Researcher: The target is the hydrogenase maturation factor HypA from Chloroflexota: MHEYSITESLLSLALEKASEARAGKITRINLVVGELAGVVGECVQFYFDAISQETIARGARLSFEMRPTKVRCQKCQTVFSPDGHDWSCPGCREMAVEIVSGRECFMESIEVE

The starting minibinder is: SQRIRPPKDEQSLEERFRRHGPSVRGFLERLLRKFRRNPTAALKAKTLFLLRRMLDNEEDEEDKALIREAIREVEEEPLNN

Folding the sequences together gives this model.
């Protein structure tokens, strides 16, 4: 399950980093999520609120930075943002592309007290 | 307050889950515990939506069965007004 697995890992990583810093409370967690990741931020926040209850992350606000989709043409190496219906290269019309941005799902930072 | 940035090689949530992901049962128990503390109609609707989404994305038959059981438990829970 995508949101559930993200949420578990997020809490685990946030608690680890807060512990290393000897922090007493986590107030914010900053995520970077790609447009292609299929992650609904509201779902992640809801799951997080449920599983963080008995931790120093209770009540922490999740902040999501969205990253746009970028692809690289495998023929001519042009990097472009595909149209939702048309993923062909604007220069050479090649359909073979490599995704170079838009699949991100990582914890960039936390804010602690 | 203080801002802490993990090293880049530790930021990936997918890789971390692969190493140490807890069981679906444990996750569901925490979710249900939250719901049962204040089972309002609004929270029930939200919880069911998320559980059905979790079920739709699950491929393991044992885990699907656990999620279906959790859905039934939420559907049957007496509500607060």

Where do they meet?

Modeller: The binder's strand pairs with the target's last strand, its first helix lies against target Ser9, and its second and third helices cover target Tyr4, Phe46 and Tyr47. Structures and outcomes here are all computed, so they are plausible estimates rather than measurements.

Researcher: Do valine in place of Glu10 and tyrosine in place of Phe27 make the binder a stronger partner?

Modeller: No, a far weaker one is predicted. Loop position 10 loses its salt bridge to target Lys17, and the second-helix ring at 27 loses target Ile51. Either could be responsible.

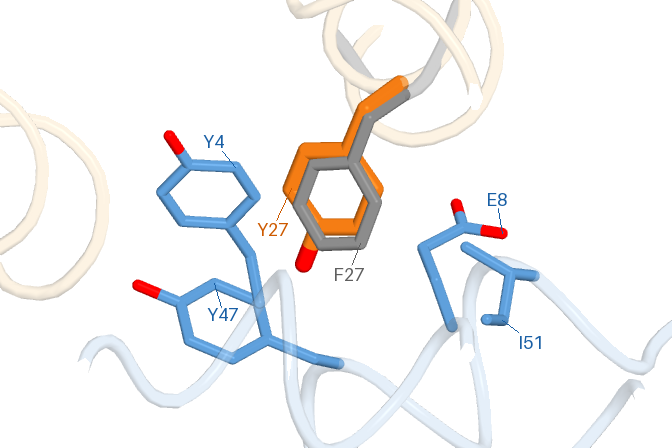
Tyrosine (orange) in place of Phe27 (gray), with target Tyr4, Glu8, Tyr47 and Ile51 in blue. In every panel, a dashed line is a polar contact in that particular model; the discussion ignores those that don't recur across predictions.

Researcher: What is predicted for tyrosine in place of Arg30?

Modeller: Decline. This second-helix position keeps target Ile51 and gains Ala50, which apparently cannot make up for the lost salt bridge to target Glu8.

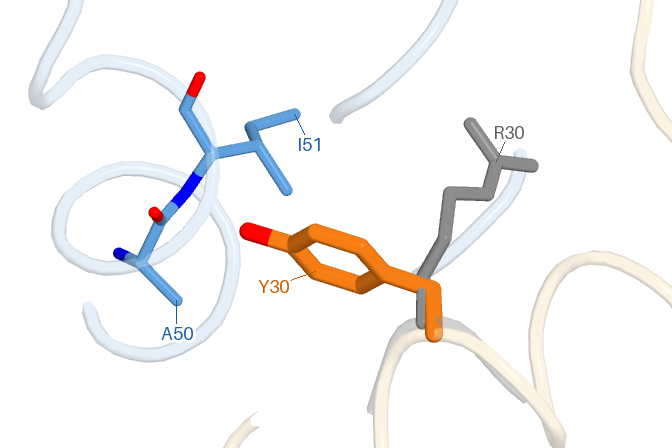
Tyrosine in place of Arg30 near target Ala50 and Ile51, with the old binder overlaid on the new pose.

Researcher: Is threonine in place of Leu13, with leucine in place of Asn57, an upgrade?

Modeller: No, a predicted downgrade. The binder's first-helix Leu13 nestles among target Ser9, Leu10, Cys105 and Phe106, whereas threonine only hydrogen-bonds to the Cys105 backbone. That lost packing may outweigh third-helix Leu57's new contact with target His2.

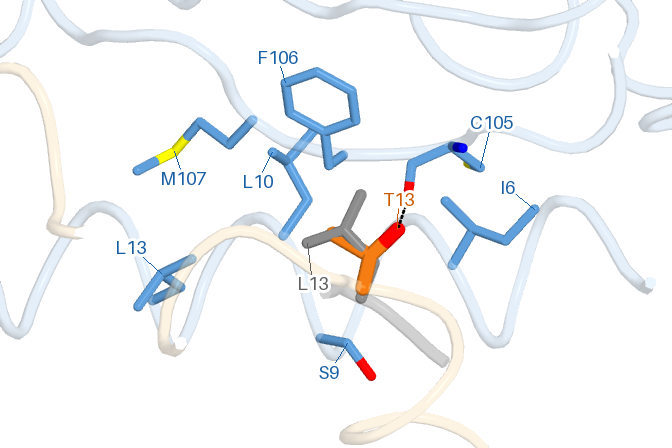
Threonine in place of Leu13, near target Ser9, Leu10, Cys105 and Phe106.

Researcher: With alanine in place of Leu13, does it bind more or less avidly?

Modeller: Less avidly, by prediction. Alanine makes backbone hydrogen bonds with target Ser9 and Cys105, but seems too short to replace leucine's hydrophobic packing.

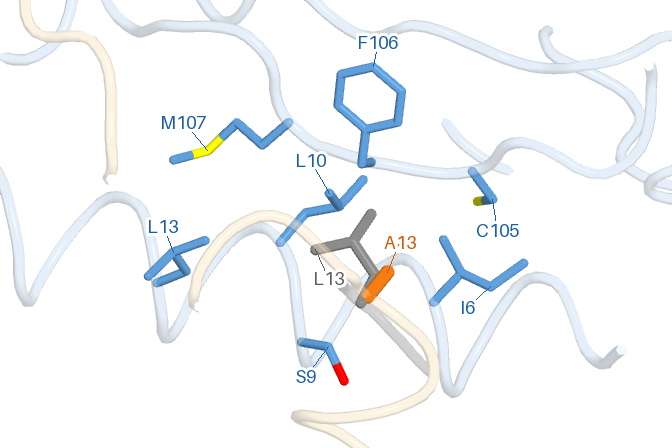
Alanine in place of Leu13, near target Ser9, Leu10, Cys105 and Phe106.

Researcher: Does valine in place of Arg5 give the target a stronger partner?

Modeller: No, an equivalent one is expected. This loop position gives up its salt bridge to target Glu108, perhaps cheaply because binder Arg3 also pairs with that glutamate.

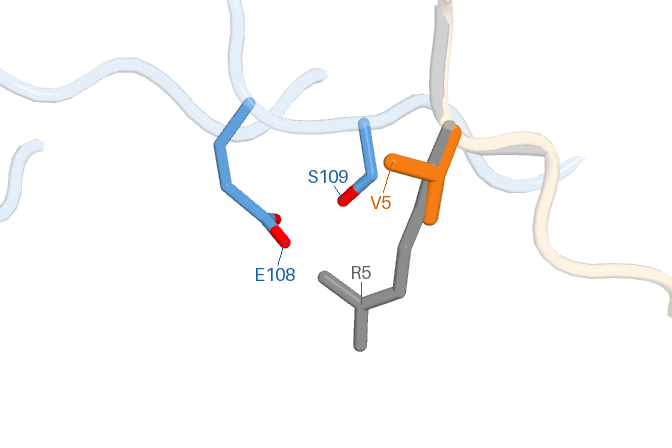
Valine in place of Arg5, near target Glu108 and Ser109.

Researcher: What is the predicted effect of glutamine in place of Glu10?

Modeller: None. The salt bridge to target Lys17 becomes a hydrogen bond, while repulsion from target Glu16 disappears. The two changes may cancel.

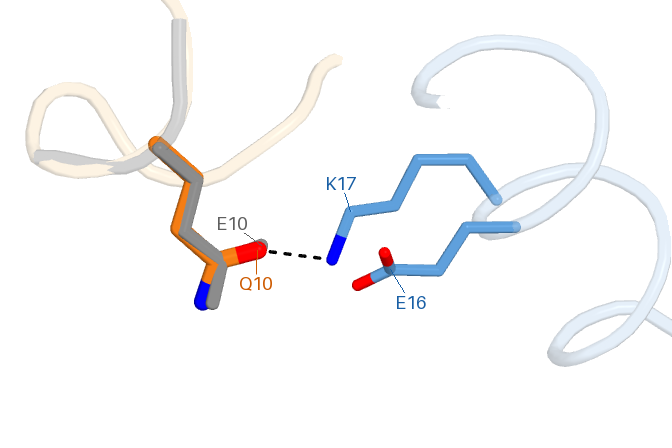
Glutamine in place of Glu10, near target Glu16 and Lys17.

Researcher: Is proline in place of Ile4, with tyrosine in place of Arg30, an upgrade?

Modeller: No, a large predicted downgrade, and the binder cannot be placed reliably. Its strand residue Ile4 normally touches target Ala21, Ile110 and Val112, and pairs with the Ile110 backbone. Proline lacks an amide hydrogen and suits strands poorly, probably compounding the harm seen with Tyr30 alone.

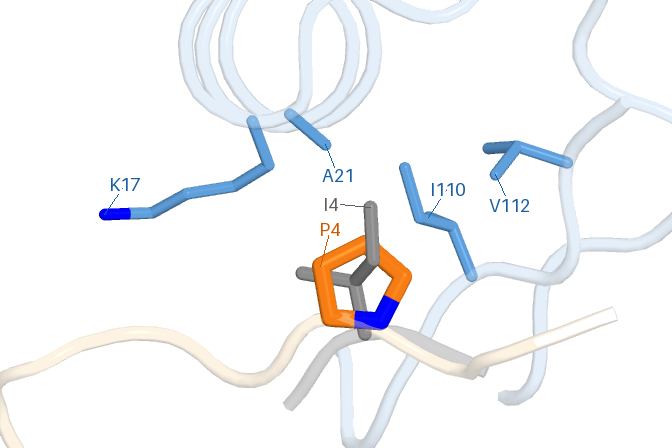
Proline in place of Ile4, near target Ala21, Ile110 and Val112.

Researcher: With tyrosines in place of Arg16 and Phe17, is binding more or less avid?

Modeller: Apparently neither; predicted binding is unchanged. In the first helix, Tyr16 trades a salt bridge to target Glu16 for a hydrogen bond. Tyr17 loses target Tyr4 and Ser9 but gains Glu8, and binder Leu31 loses target Phe46 and Tyr47. The start remains the parent sequence.

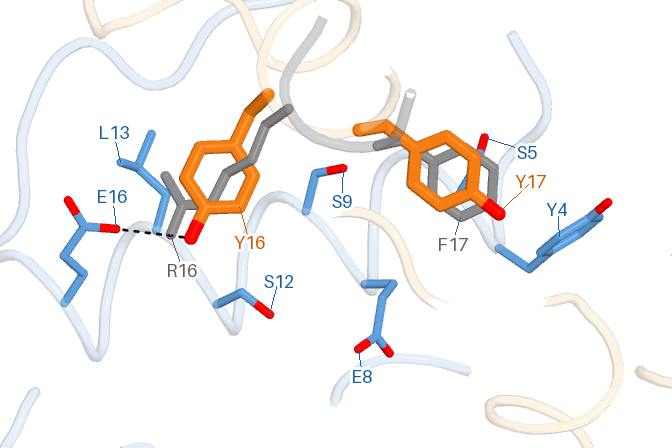
Tyrosines in place of Arg16 and Phe17, near target Tyr4, Glu8, Ser9 and Glu16.

Researcher: Do leucine in place of Arg3 and asparagine in place of Gln11 make a stronger partner?

Modeller: No, an equivalent one, as modelled. Strand position 3 loses its salt bridge to target Glu108 but still touches Ser109. Loop position 11 keeps its backbone pairing with target Met107, which may matter more than these side chains.

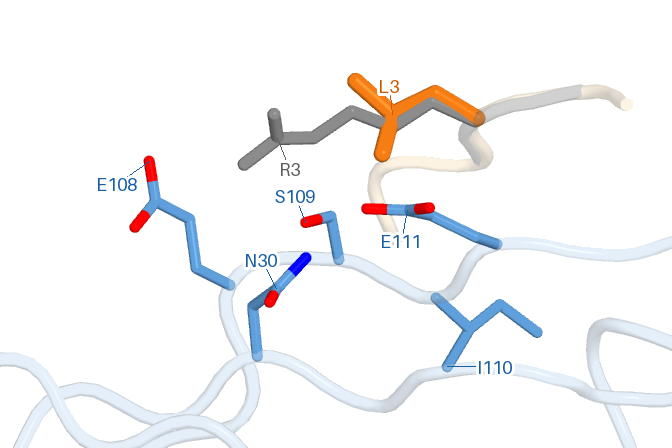
Leucine in place of Arg3, near target Glu108, Ser109 and Glu111.

Researcher: What is predicted for tyrosine in place of Arg16 alone?

Modeller: Improvement. Like arginine, tyrosine lies across target Ser9, Ser12 and Leu13, but it meets Glu16 with a hydrogen bond. A rigid ring may suit that helical surface better, and binder Tyr17 presumably masked the benefit earlier. This variant becomes the parent sequence.

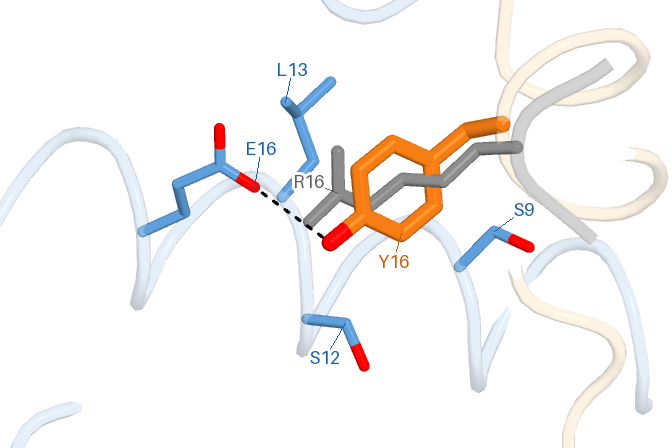
Tyrosine in place of Arg16, near target Ser9, Ser12, Leu13 and Glu16.

Researcher: Is glycine in place of Asn38 an upgrade?

Modeller: Yes, a predicted upgrade, and it is carried forward. Neither residue contacts the target steadily. Glycine may ease the turn after the second helix, where binder Lys34 and Arg37 gain contacts with target Gln53.

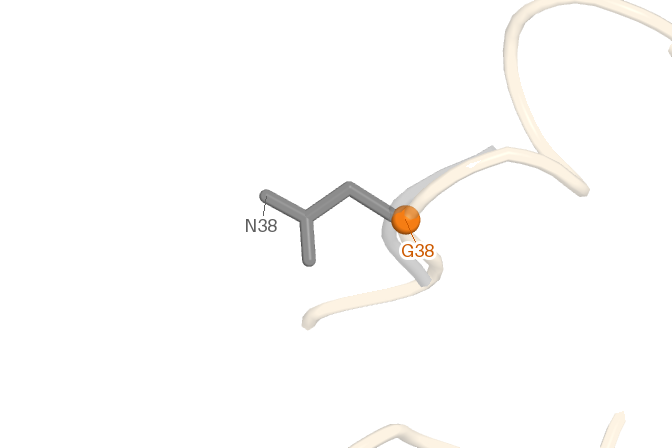
Glycine in place of Asn38, with no target residue nearby.

Researcher: With alanine in place of Arg25, is binding more or less avid?

Modeller: Less avid, the prediction suggests. Neither side chain at this second-helix position engages the target steadily. Binder Lys34 and Arg37 lose those new contacts with target Gln53, though why is unclear.

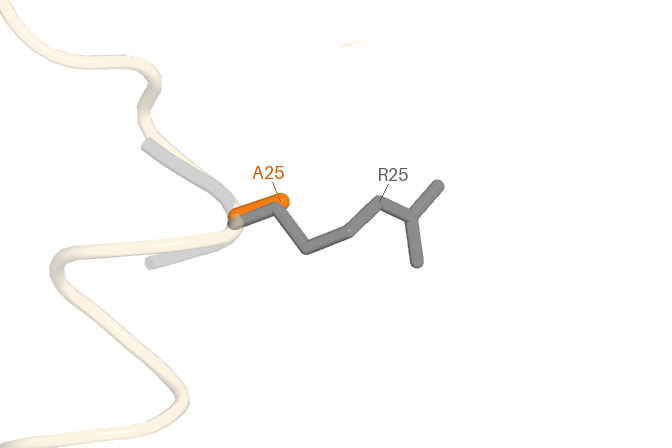
Alanine in place of Arg25, with no target residue nearby.

Researcher: Do valine in place of Leu13 and lysine in place of Arg53 make a stronger partner?

Modeller: No, a much weaker one is predicted. Valine loses target Leu10 while gaining Met1 and Ile6, and third-helix Lys53 preserves the salt bridge to target Glu3. Binder Glu10 also approaches the like-charged target Glu20. Valine's shorter reach may matter, but neither substitution is isolated.

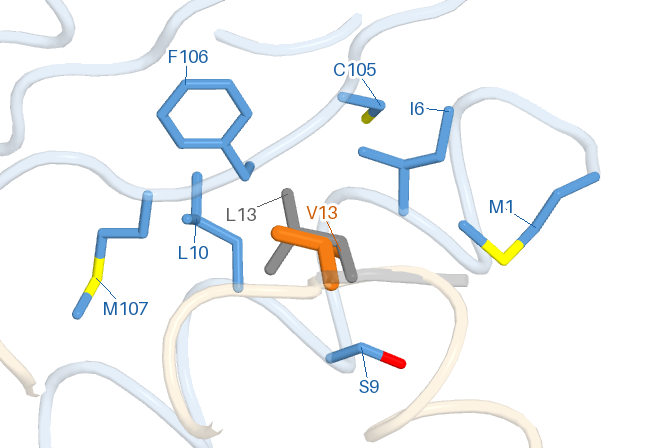
Valine in place of Leu13, near target Met1, Ile6, Leu10 and Phe106.

Researcher: What is the predicted consequence of proline in place of Gly21 and lysine in place of Arg37?

Modeller: Improvement, and both join the parent sequence. The contacts offer little explanation: position 37 lets go of target Gln53 and Glu54, and position 21 has no lasting contact either way. Proline might stiffen its loop. Elsewhere, binder Gln11 gains target Glu108, and binder Leu13 gains target Met1.

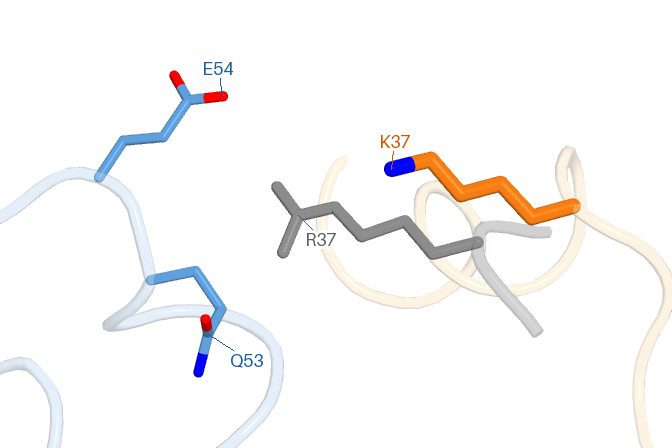
Lysine in place of Arg37, with target Gln53 and Glu54.

Researcher: Is lysine in place of Leu13 an upgrade?

Modeller: No, a severe predicted downgrade. Lysine keeps only target Met1, abandoning Ser9, Leu10, Cys105 and Phe106, and binder Gln11 loses its backbone pairing with target Met107. This largely nonpolar pocket probably resists burying a charge.

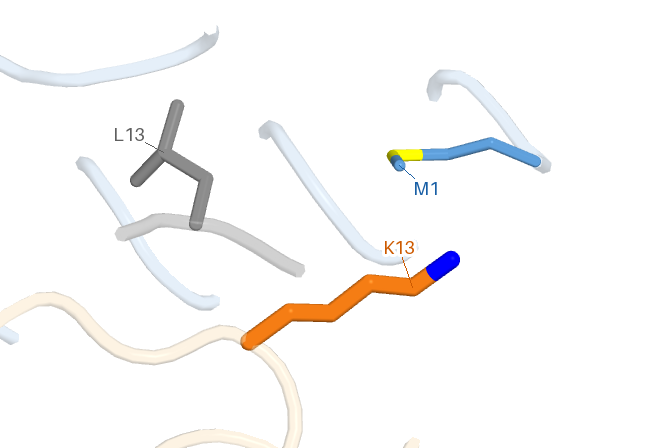
Lysine in place of Leu13 near target Met1, with the old binder overlaid on the new pose.

Researcher: With asparagine in place of Arg30 and phenylalanine in place of Arg53, is binding more or less avid?

Modeller: Far less avid, as computed. Asparagine still touches target Ile51 and phenylalanine rests against target Glu3, but the salt bridges to Glu8 and Glu3 are gone. These acidic residues appear to prefer positive partners.

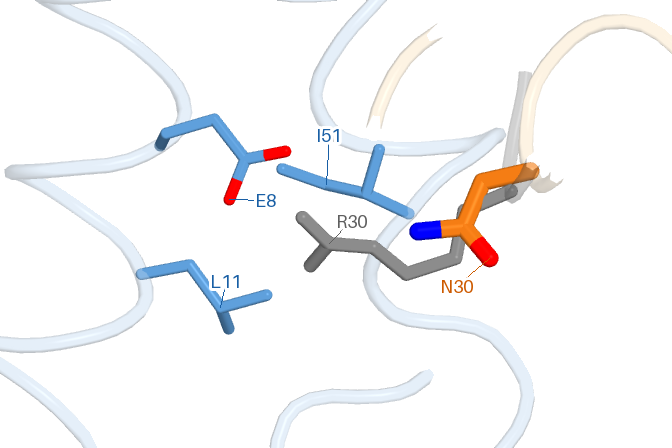
Asparagine in place of Arg30, near target Glu8, Leu11 and Ile51.

Researcher: Does phenylalanine in place of Ser12 make a stronger partner?

Modeller: No, a weaker one is expected. The loop serine only grazes target Cys105 and Phe106. The new ring settles against Phe106, but binder Leu13 and Phe17 lose target Met1, and binder Gln11 loses target Glu108. The added bulk may displace its neighbours.

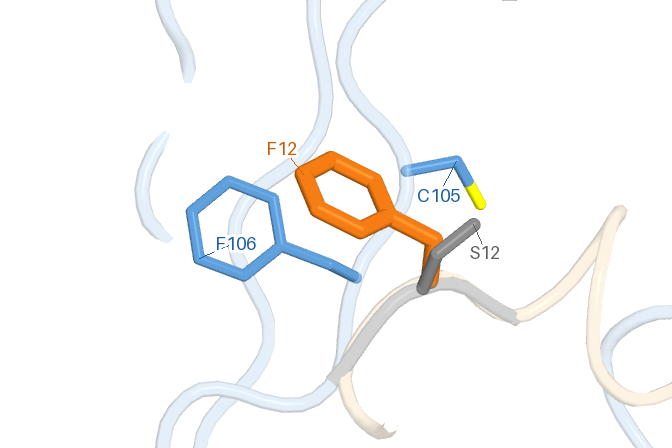
Phenylalanine in place of Ser12, near target Cys105 and Phe106.

Researcher: Which variant ranks highest overall?

Modeller: The one carrying Tyr16, Pro21, Lys37 and Gly38, predicted to bind far better than the start, with a confidently modelled interface: SQRIRPPKDEQSLEEYFRRHPPSVRGFLERLLRKFRKGPTAALKAKTLFLLRRMLDNEEDEEDKALIREAIREVEEEPLNN

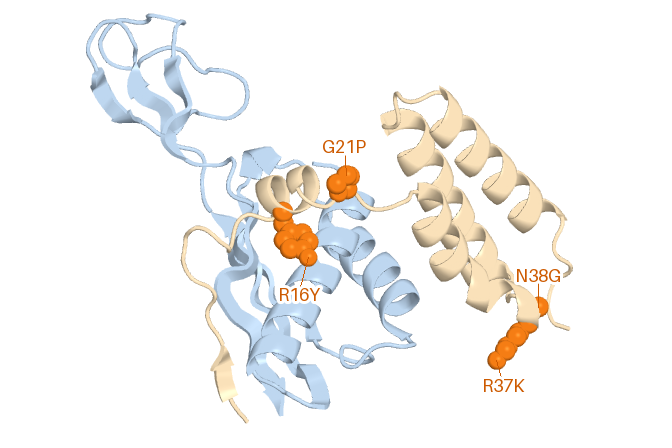
The final complex, with the target pale blue, the binder pale orange and side chains that differ from the start as orange spheres.

Researcher: What does this target want from a binder?

Modeller: The predictions favor leucine at binder position 13, against target Leu10, Cys105 and Phe106; every variant with a smaller, polar or charged replacement fares worse. They favor an intact strand with hydrophobic Ile4, and tyrosine at 16 with phenylalanine retained at 17. Arginines at 30 and 53 pair with target Glu8 and Glu3, while the binder's nonpolar Phe27, Leu31 and Leu50 cover the patch around target Tyr47.

Away from direct contact, they favor binder Gly38, Arg25, and Pro21 together with Lys37. Salt bridges from binder positions 3, 5 and 10 each look dispensable. The changes to avoid are proline in the strand, a bulky ring at 12, a charge at 13, and removing the positive partners of target Glu3 and Glu8.